Scientist: The target is a DUF4440 domain-containing protein from Bacteroidota.

Target sequence: METEIFNLEKKYWQGMEDHQYETVKNLTHFPCIIAGRNGVQSVDEPSFKKMFESGEGDKIKVLGYLDFISQQPTQETAVTAYIIELLDTKENKSVKCACTSTWIKENDRWLCMLHTETELSSKK

Starting nanobody: QLQLVESGGGLVQAGGSMRLSCAASGTIGFMAMGWHRQAPGKQRELVAKIFGTSTDYDDSVKGRFTISRDNTKNTVYLQMNSLKVEDTAVYYCAAEREGPYSSTYWGQGTQVTVSS

Predicted structure:
């Protein structure tokens, strides 16, 4: 079971929470593909930096991770799926999101090249 | 903090046209931008949305309203044609980043009044 990729996912999200651009950038392949509730984007590094800087007002906290699944089809490719629970402190409510990521190894470093997010309904 | 300022509202006769503008204080190219409206006594409703090259419209405005944007000027537009009295509302510009944790940024609104 590969915990390295799970630790990279956690490091990425912690960098987002702490608003640490260099941490997040150094884990990102450019261009990176993002898919979410508003659609899909391919984002280059200059654009990623602008997006990151514009997000300072988002105050989120990671509450935890569930149901982590990974596959490593090659020594240089990994895919993940997991549930993340986030507290949106601006809205003062938590949300769960099913996420996937695709990681590629370049120059002995793992980089996220695709990330998707699907917000889970809080139905029960 | 991203700020949005609407302009272009006012009084117009039914059947007329009006263009609203929304100037953003920062880059908007990777955001979902939208126009919402709130008529007296009603809830705010989405009118039009643009994300990348994709647009979406409320059925009540399809064929009459067009959303567009100029990312070099950080500005979003709403062209409103064939205006009806029921289009009377305060129109709000909105911006939203990707992700479940993102907030919606709102402008202060601009009044559009369509007289019969």
């Amino acid at each position: 079971m590969e915990t390295e990729i799970f630790n990279l996912e956690k490091k990425y999200w912690q960098g987002m929470e702490d608003h640490q651009y260099e941490t997040v950038k150094n884990l990102t392949h450019f261009p990176c593909i993002i898919a979410g509730r508003n659609g899909v984007q391919s984002v280059d590094e200059p654009s990623f930096k602008k997006m990151f800087e514009s997000g300072e007002g988002d105050k989120i906290k990671v509450l935890g991770y569930l149901d982590f699944i990974s596959q490593q089809p090659t020594q240089e490719t990994a895919v993940t799926a997991y549930i993340i629970e986030l507290l949106d402190t601006k809205e003062n409510k938590s949300v769960k999101c099913a996420c996937t990521s695709t990681w590629i190894k370049e120059n002995d470093r793992w980089l996220c090249m695709l990330h998707t997010e699907t917000e889970l309904s809080s139905k029960k | 903090q991203l700020q949005l300022v609407e302009s272009g509202g006012g009084l117009v006769q039914a059947g007329g046209s009006m263009r609203l503008s929304c100037a953003a204080s920062g880059t908007i190219g990777f955001m979902a931008m939208g126009w919402h409206r709130q008529a007296p006594g009603k809830q705010r409703e989405l009118v039009a949305k643009i994300f990348g090259t994709s647009t979406d419209y409320d059925d009540s405005v399809k064929g009459r309203f067009t959303i567009s944007r100029d990312n070099t000027k950080n500005t979003v537009y709403l062209q409103m044609n064939s205006l009806k009295v029921e289009d009377t509302a305060v129109y709000y510009c909105a911006a939203e980043r990707e992700g479940p944790y993102s907030s919606t940024y709102w402008g202060q609104g601009t009044q559009v009044t369509v007289s019969s």

Colleague: Every structure and outcome here is a model's prediction, plausible but unverified by experiment.

Scientist: Numbering each chain sequentially, binder Phe51 in CDR2 lies against target Asn38, Gly39, Val40 and Gln41. My budget only covers improvements. Does F51V qualify?

Colleague: It doesn't; predicted binding goes down. The mutant cannot be placed reliably, so its contacts are unknown. Valine may be too small to cover that stretch.

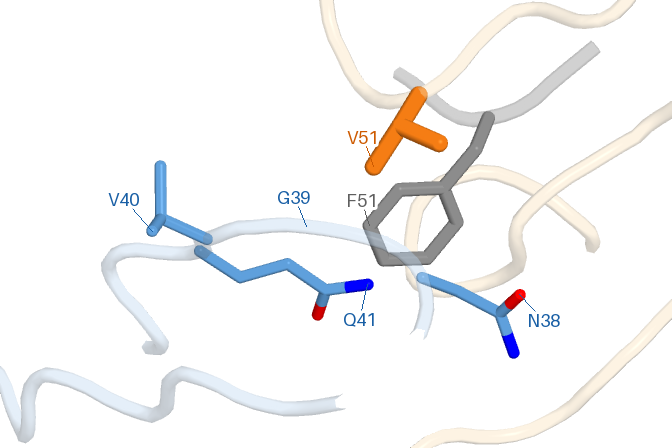
F51V, with the old side chain gray, the new one orange, and target Asn38, Gly39, Val40 and Gln41 blue. In every panel, a dashed line is a polar contact in that particular model; the description keeps to bonds found in a majority of the models.

Scientist: Binder Phe30 in CDR1 touches target Met51. Does the F30M mutant bind less well than the starting design?

Colleague: Yes, less well, by prediction. Its placement is also uncertain, so I can only suggest that this target helix prefers a ring to a flexible chain.

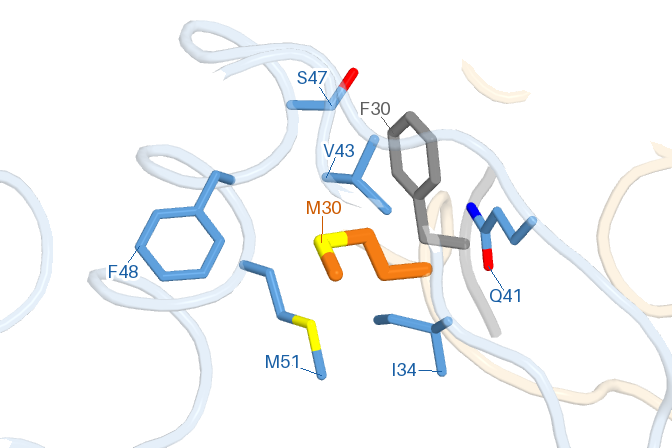
F30M beside target Ser47, Phe48 and Met51.

Scientist: Binder Glu98 in CDR3 touches and hydrogen-bonds to target Asn38. Does E98Q retain, exceed or fall short of the starting design's binding?

Colleague: It is predicted to exceed it, and becomes the best design so far. Gln98 meets target Gly36 and bonds to the backbone of Asn38 and Gly39, while binder Tyr101 and Ser102 gain hydrogen bonds to target Arg37 and Asp88, respectively. The amide may help seat this version of CDR3.

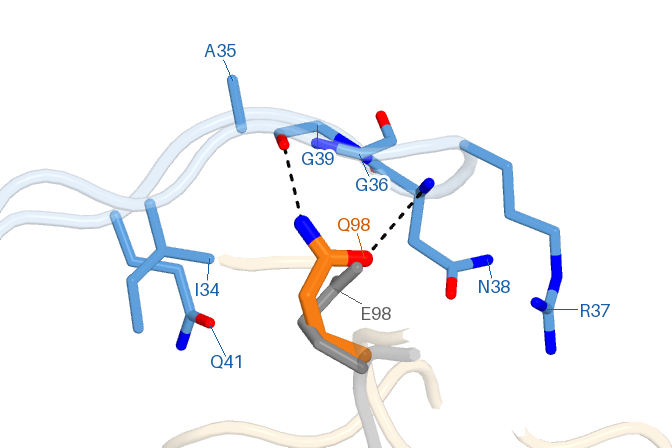
E98Q beside target Gly36, Asn38 and Gly39.

Scientist: Binder Pro100 in CDR3 rests on target Trp13 and Leu86. Should I prioritize P100Y?

Colleague: Yes; predicted binding rises, and the swap stays. The binder shifts, losing some backbone hydrogen bonds. Tyr100 packs against target Tyr12, Trp13, Met16, Cys112 and His115, and bonds to target Glu9 and Ser101. Its ring probably fills a hydrophobic pocket between helix and sheet.

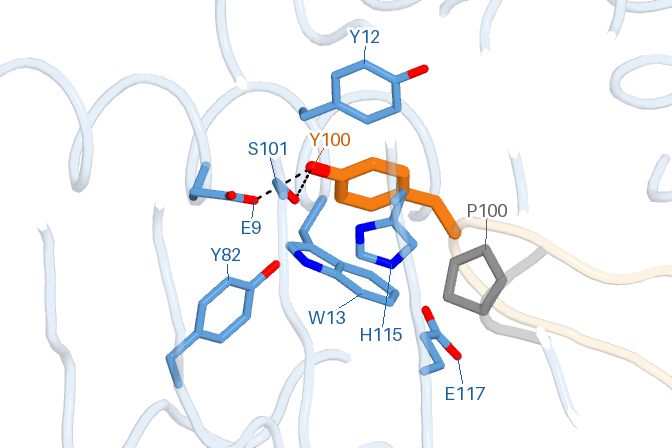
P100Y, with the old binder overlaid on the new pose, near target Glu9, Tyr12, Trp13 and His115.

Scientist: Binder Ser103 in CDR3 hydrogen-bonds to target Asp58. How does S103P compare with the best design so far?

Colleague: It probably outperforms it, and carries forward. Pro103 now packs against Asp58, and binder Gln98 reaches target Ile34 and Ala35, although Tyr100 loses its bonds to target Glu9 and Ser101. Proline may stiffen the loop in a useful shape.

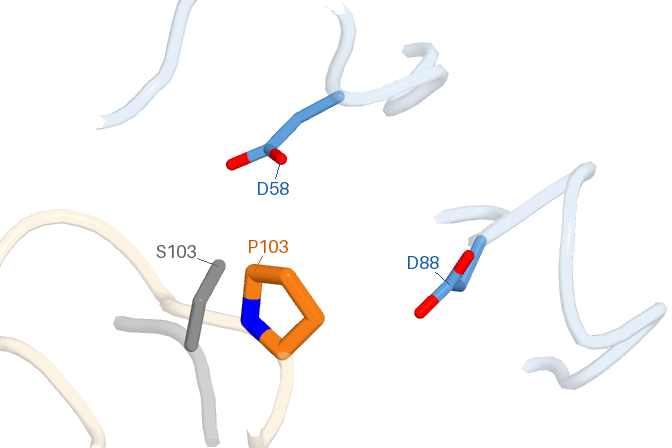
S103P beside target Asp58 and Asp88.

Scientist: Binder Gly99 in CDR3 only grazes target Ile34, His115 and Glu117. Does G99F earn a place in my budget?

Colleague: It doesn't; predicted binding is flat, so glycine stays. Phe99 reaches target Met16, Ile34, Phe48, Met51 and Phe52, but binder Gln98 and Phe51 lose some packing. The gains and losses may cancel.

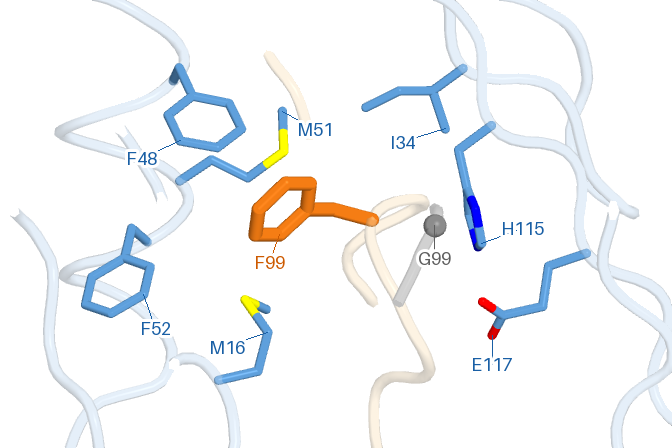
G99F among target Met16, Ile34, Phe48, Met51 and Phe52.

Scientist: Binder Gln98 lies along target Ile34, Ala35, Gly36 and Asn38, bonding to the backbone of Asn38 and Gly39. Does the reversal, Q98E, bind less well?

Colleague: No, about as well in the model, so Gln98 remains. Glutamate keeps that packing and bonds to the target backbone from Gly36 to Asn38. With the changed CDR3, either polar side chain seems to fit.

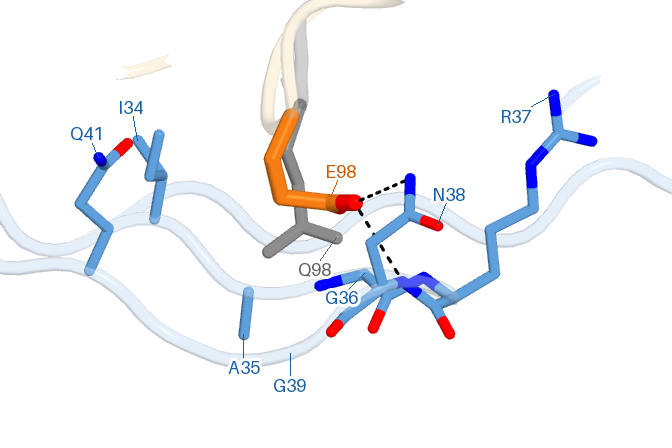
Q98E alongside target Ile34 through Gly39.

Scientist: Binder Phe51 still covers target Asn38 through Gln41. Does F51H match, exceed or fall short of the best design so far?

Colleague: It falls far short in predicted binding. His51 touches Asn38 and bonds to its backbone, but leaves the rest of the stretch. A smaller, polar ring apparently cannot replace phenylalanine's broad nonpolar face.

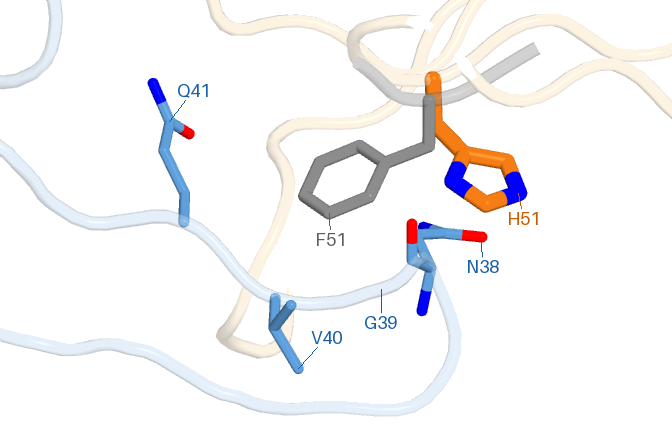
F51H beside target Asn38 through Gln41.

Scientist: Binder Phe30 now touches target Lys50, Met51 and Ser54, and its backbone bonds to Gln41. Is F30Y a priority?

Colleague: Not particularly; predicted binding is about unchanged, and Phe30 stays. Tyrosine keeps target Met51 and Gln41, trading Lys50 and Ser54 for packing and a hydrogen bond at Ser47. The shared aromatic ring is probably what matters.

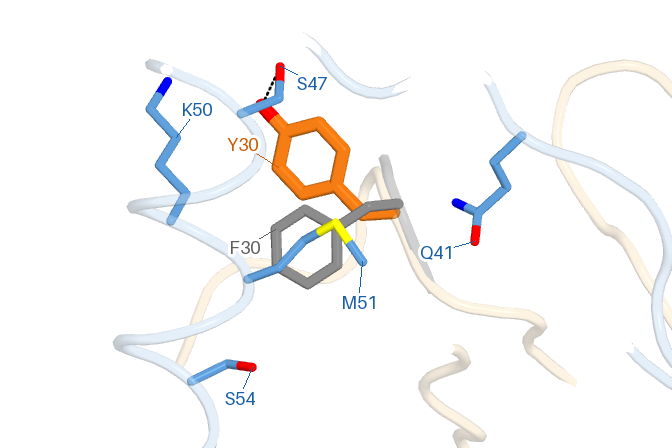
F30Y near target Gln41, Ser47 and Met51.

Scientist: Starting from those same Phe30 contacts, evaluate F30P.

Colleague: It probably underperforms the best design so far. Pro30 touches target Ser47 and Met51 and keeps the Gln41 bond, but binder Gln1 and Arg97 lose hydrogen bonds. Without an aromatic ring here, the binder may sit less snugly.

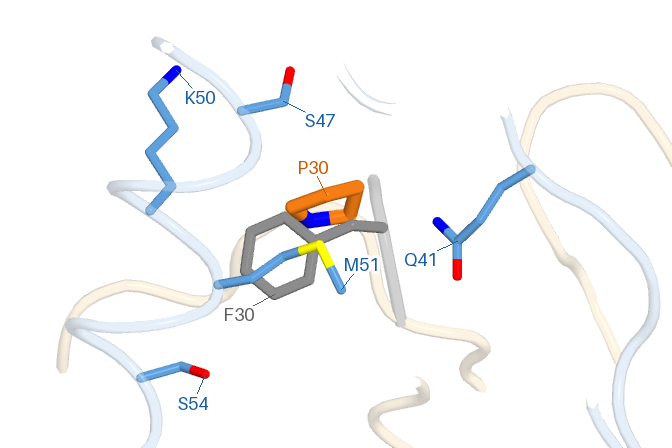
F30P near target Ser47, Lys50, Met51 and Ser54.

Scientist: F51S replaces the binder ring lying over target Asn38 through Gln41. Does it qualify for my budget?

Colleague: It doesn't; predicted binding drops sharply. Ser51 only bonds to the Asn38 backbone. As with histidine, a hydrogen bond seems poor compensation for lost packing.

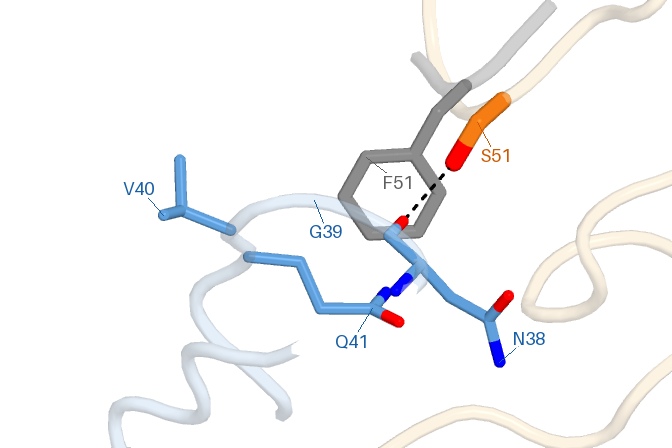
F51S beside target Asn38 through Gln41.

Scientist: Consider G29D+Q98E+Y100W. Binder Gly29 in CDR1 has no lasting contact, and Gln98 lies along the target strand and loop around Gly36. Tyr100 touches target Tyr12, Trp13 and Met16 and bonds to His115 and Glu117. Does this mutant bind less well than the best design so far?

Colleague: No, it is predicted to bind better, and all three swaps are kept. Asp29 has no stable partner, while Glu98 bonds to target Arg37 and Asn38. Trp100 loses the His115 hydrogen bond but keeps the packing and adds target Ile34. The larger ring may fill the pocket better, and Q98E alone was neutral, but neither Y100W nor G29D is isolated, so the credit stays with the combination.

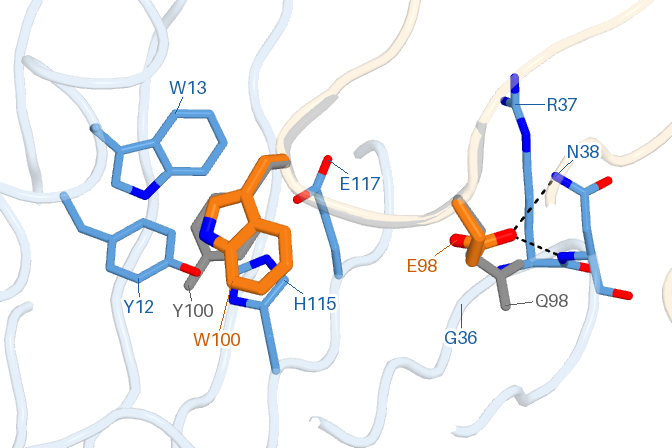
Q98E+Y100W near target Tyr12, Trp13, Arg37, Asn38 and His115.

Scientist: Binder Tyr101 in CDR3 contacts target Trp13, Ile60, Leu86 and Val95, bonding to Asp88 and, through its backbone, Glu117. Does Y101L retain, exceed or fall short of the triple mutant's binding?

Colleague: It is expected to fall short. Leucine keeps only Trp13 and Leu86, probably because it lacks tyrosine's reach and hydroxyl.

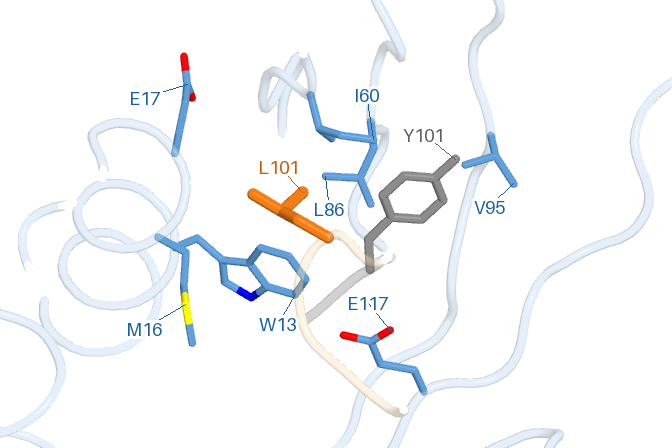
Y101L among target Trp13, Ile60, Leu86 and Val95.

Scientist: Binder Trp100 nestles among target Tyr12, Trp13, Met16, Ile34 and His115. Should I prioritize W100L?

Colleague: No, deprioritize it; predicted binding falls steeply. Leucine loses Trp13, Ile34 and His115, and binder Tyr101 loses its bond to target Asp88. The pocket appears to need aromatic bulk as well as hydrophobicity.

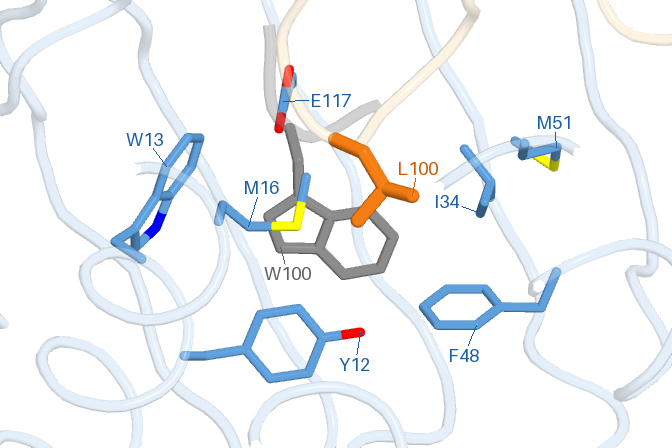
W100L among target Tyr12, Trp13, Met16 and Ile34.

Scientist: Binder Arg97 in CDR3 touches target Met51, hydrogen-bonds to Ser54 and forms a salt bridge with Asp58. How does R97G compare with the best design so far?

Colleague: It probably underperforms it. Glycine gives up those contacts and merely brushes target Asn38. Losing the charge pair likely hurts, and the loop may also loosen.

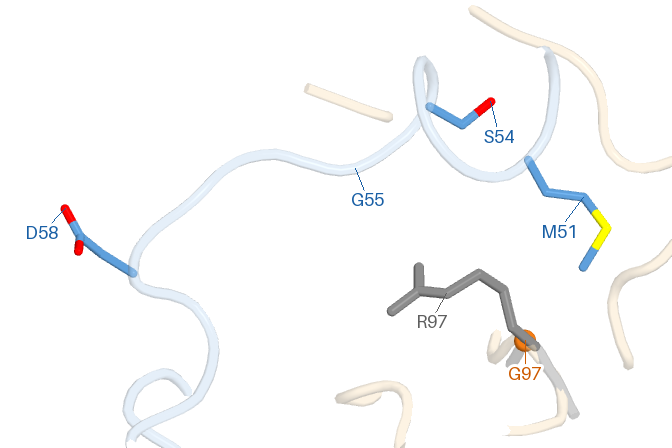
R97G beside target Met51, Ser54 and Asp58.

Scientist: Binder Glu98 runs along target Ile34 to Gly36 and hydrogen-bonds to Arg37 and Asn38. Does E98L qualify as an improvement?

Colleague: It doesn't; modelled binding is far weaker. Leu98 instead touches target Gln41 and Met51. Its side chain cannot hydrogen-bond, which probably leaves the target loop's backbone without a partner.

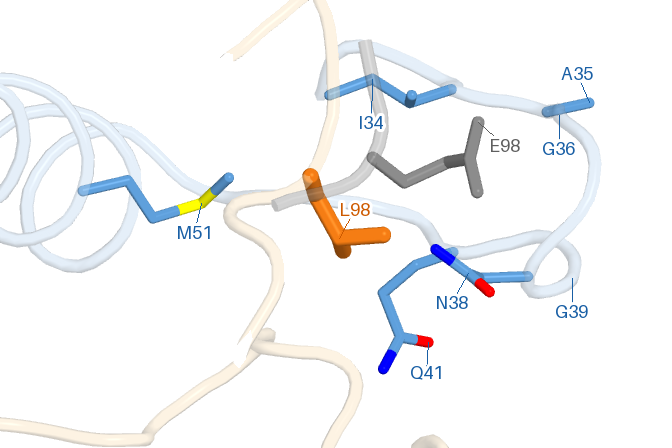
E98L near target Gly36, Asn38, Gln41 and Met51.

Scientist: Which design is best overall?

Colleague: The one carrying G29D+P100W+S103P relative to the start, with position 98 back at glutamate. It is predicted to bind far better than the start, with a confidently modelled interface.

Final sequence: QLQLVESGGGLVQAGGSMRLSCAASGTIDFMAMGWHRQAPGKQRELVAKIFGTSTDYDDSVKGRFTISRDNTKNTVYLQMNSLKVEDTAVYYCAAEREGWYSPTYWGQGTQVTVSS

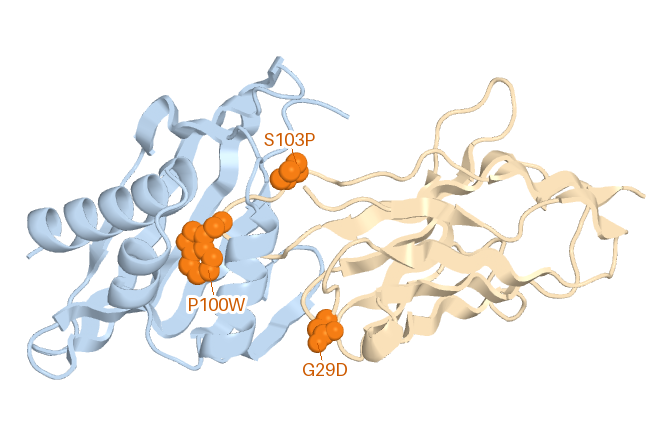
The final complex, with the target pale blue, the binder pale orange and side chains that differ from the start as orange spheres.

Scientist: What does this target want from a binder?

Colleague: The predictions favor aromatic anchors: a large ring at binder position 100 for the pocket around target Tyr12 and Trp13, tyrosine at 101 reaching target Leu86 and Asp88, phenylalanine at 51 over target Asn38 through Gln41, and phenylalanine or tyrosine at 30 against target Met51.

Around these, they favor binder Arg97 paired with target Asp58, glutamate or glutamine at 98 to bond with the target's Asn38 loop, and proline at 103. Extra bulk at 99 brings no clear gain. They argue against shrinking the aromatic anchors, even in exchange for a hydrogen bond, removing the side chain at 97, or putting a nonpolar residue such as leucine at 98.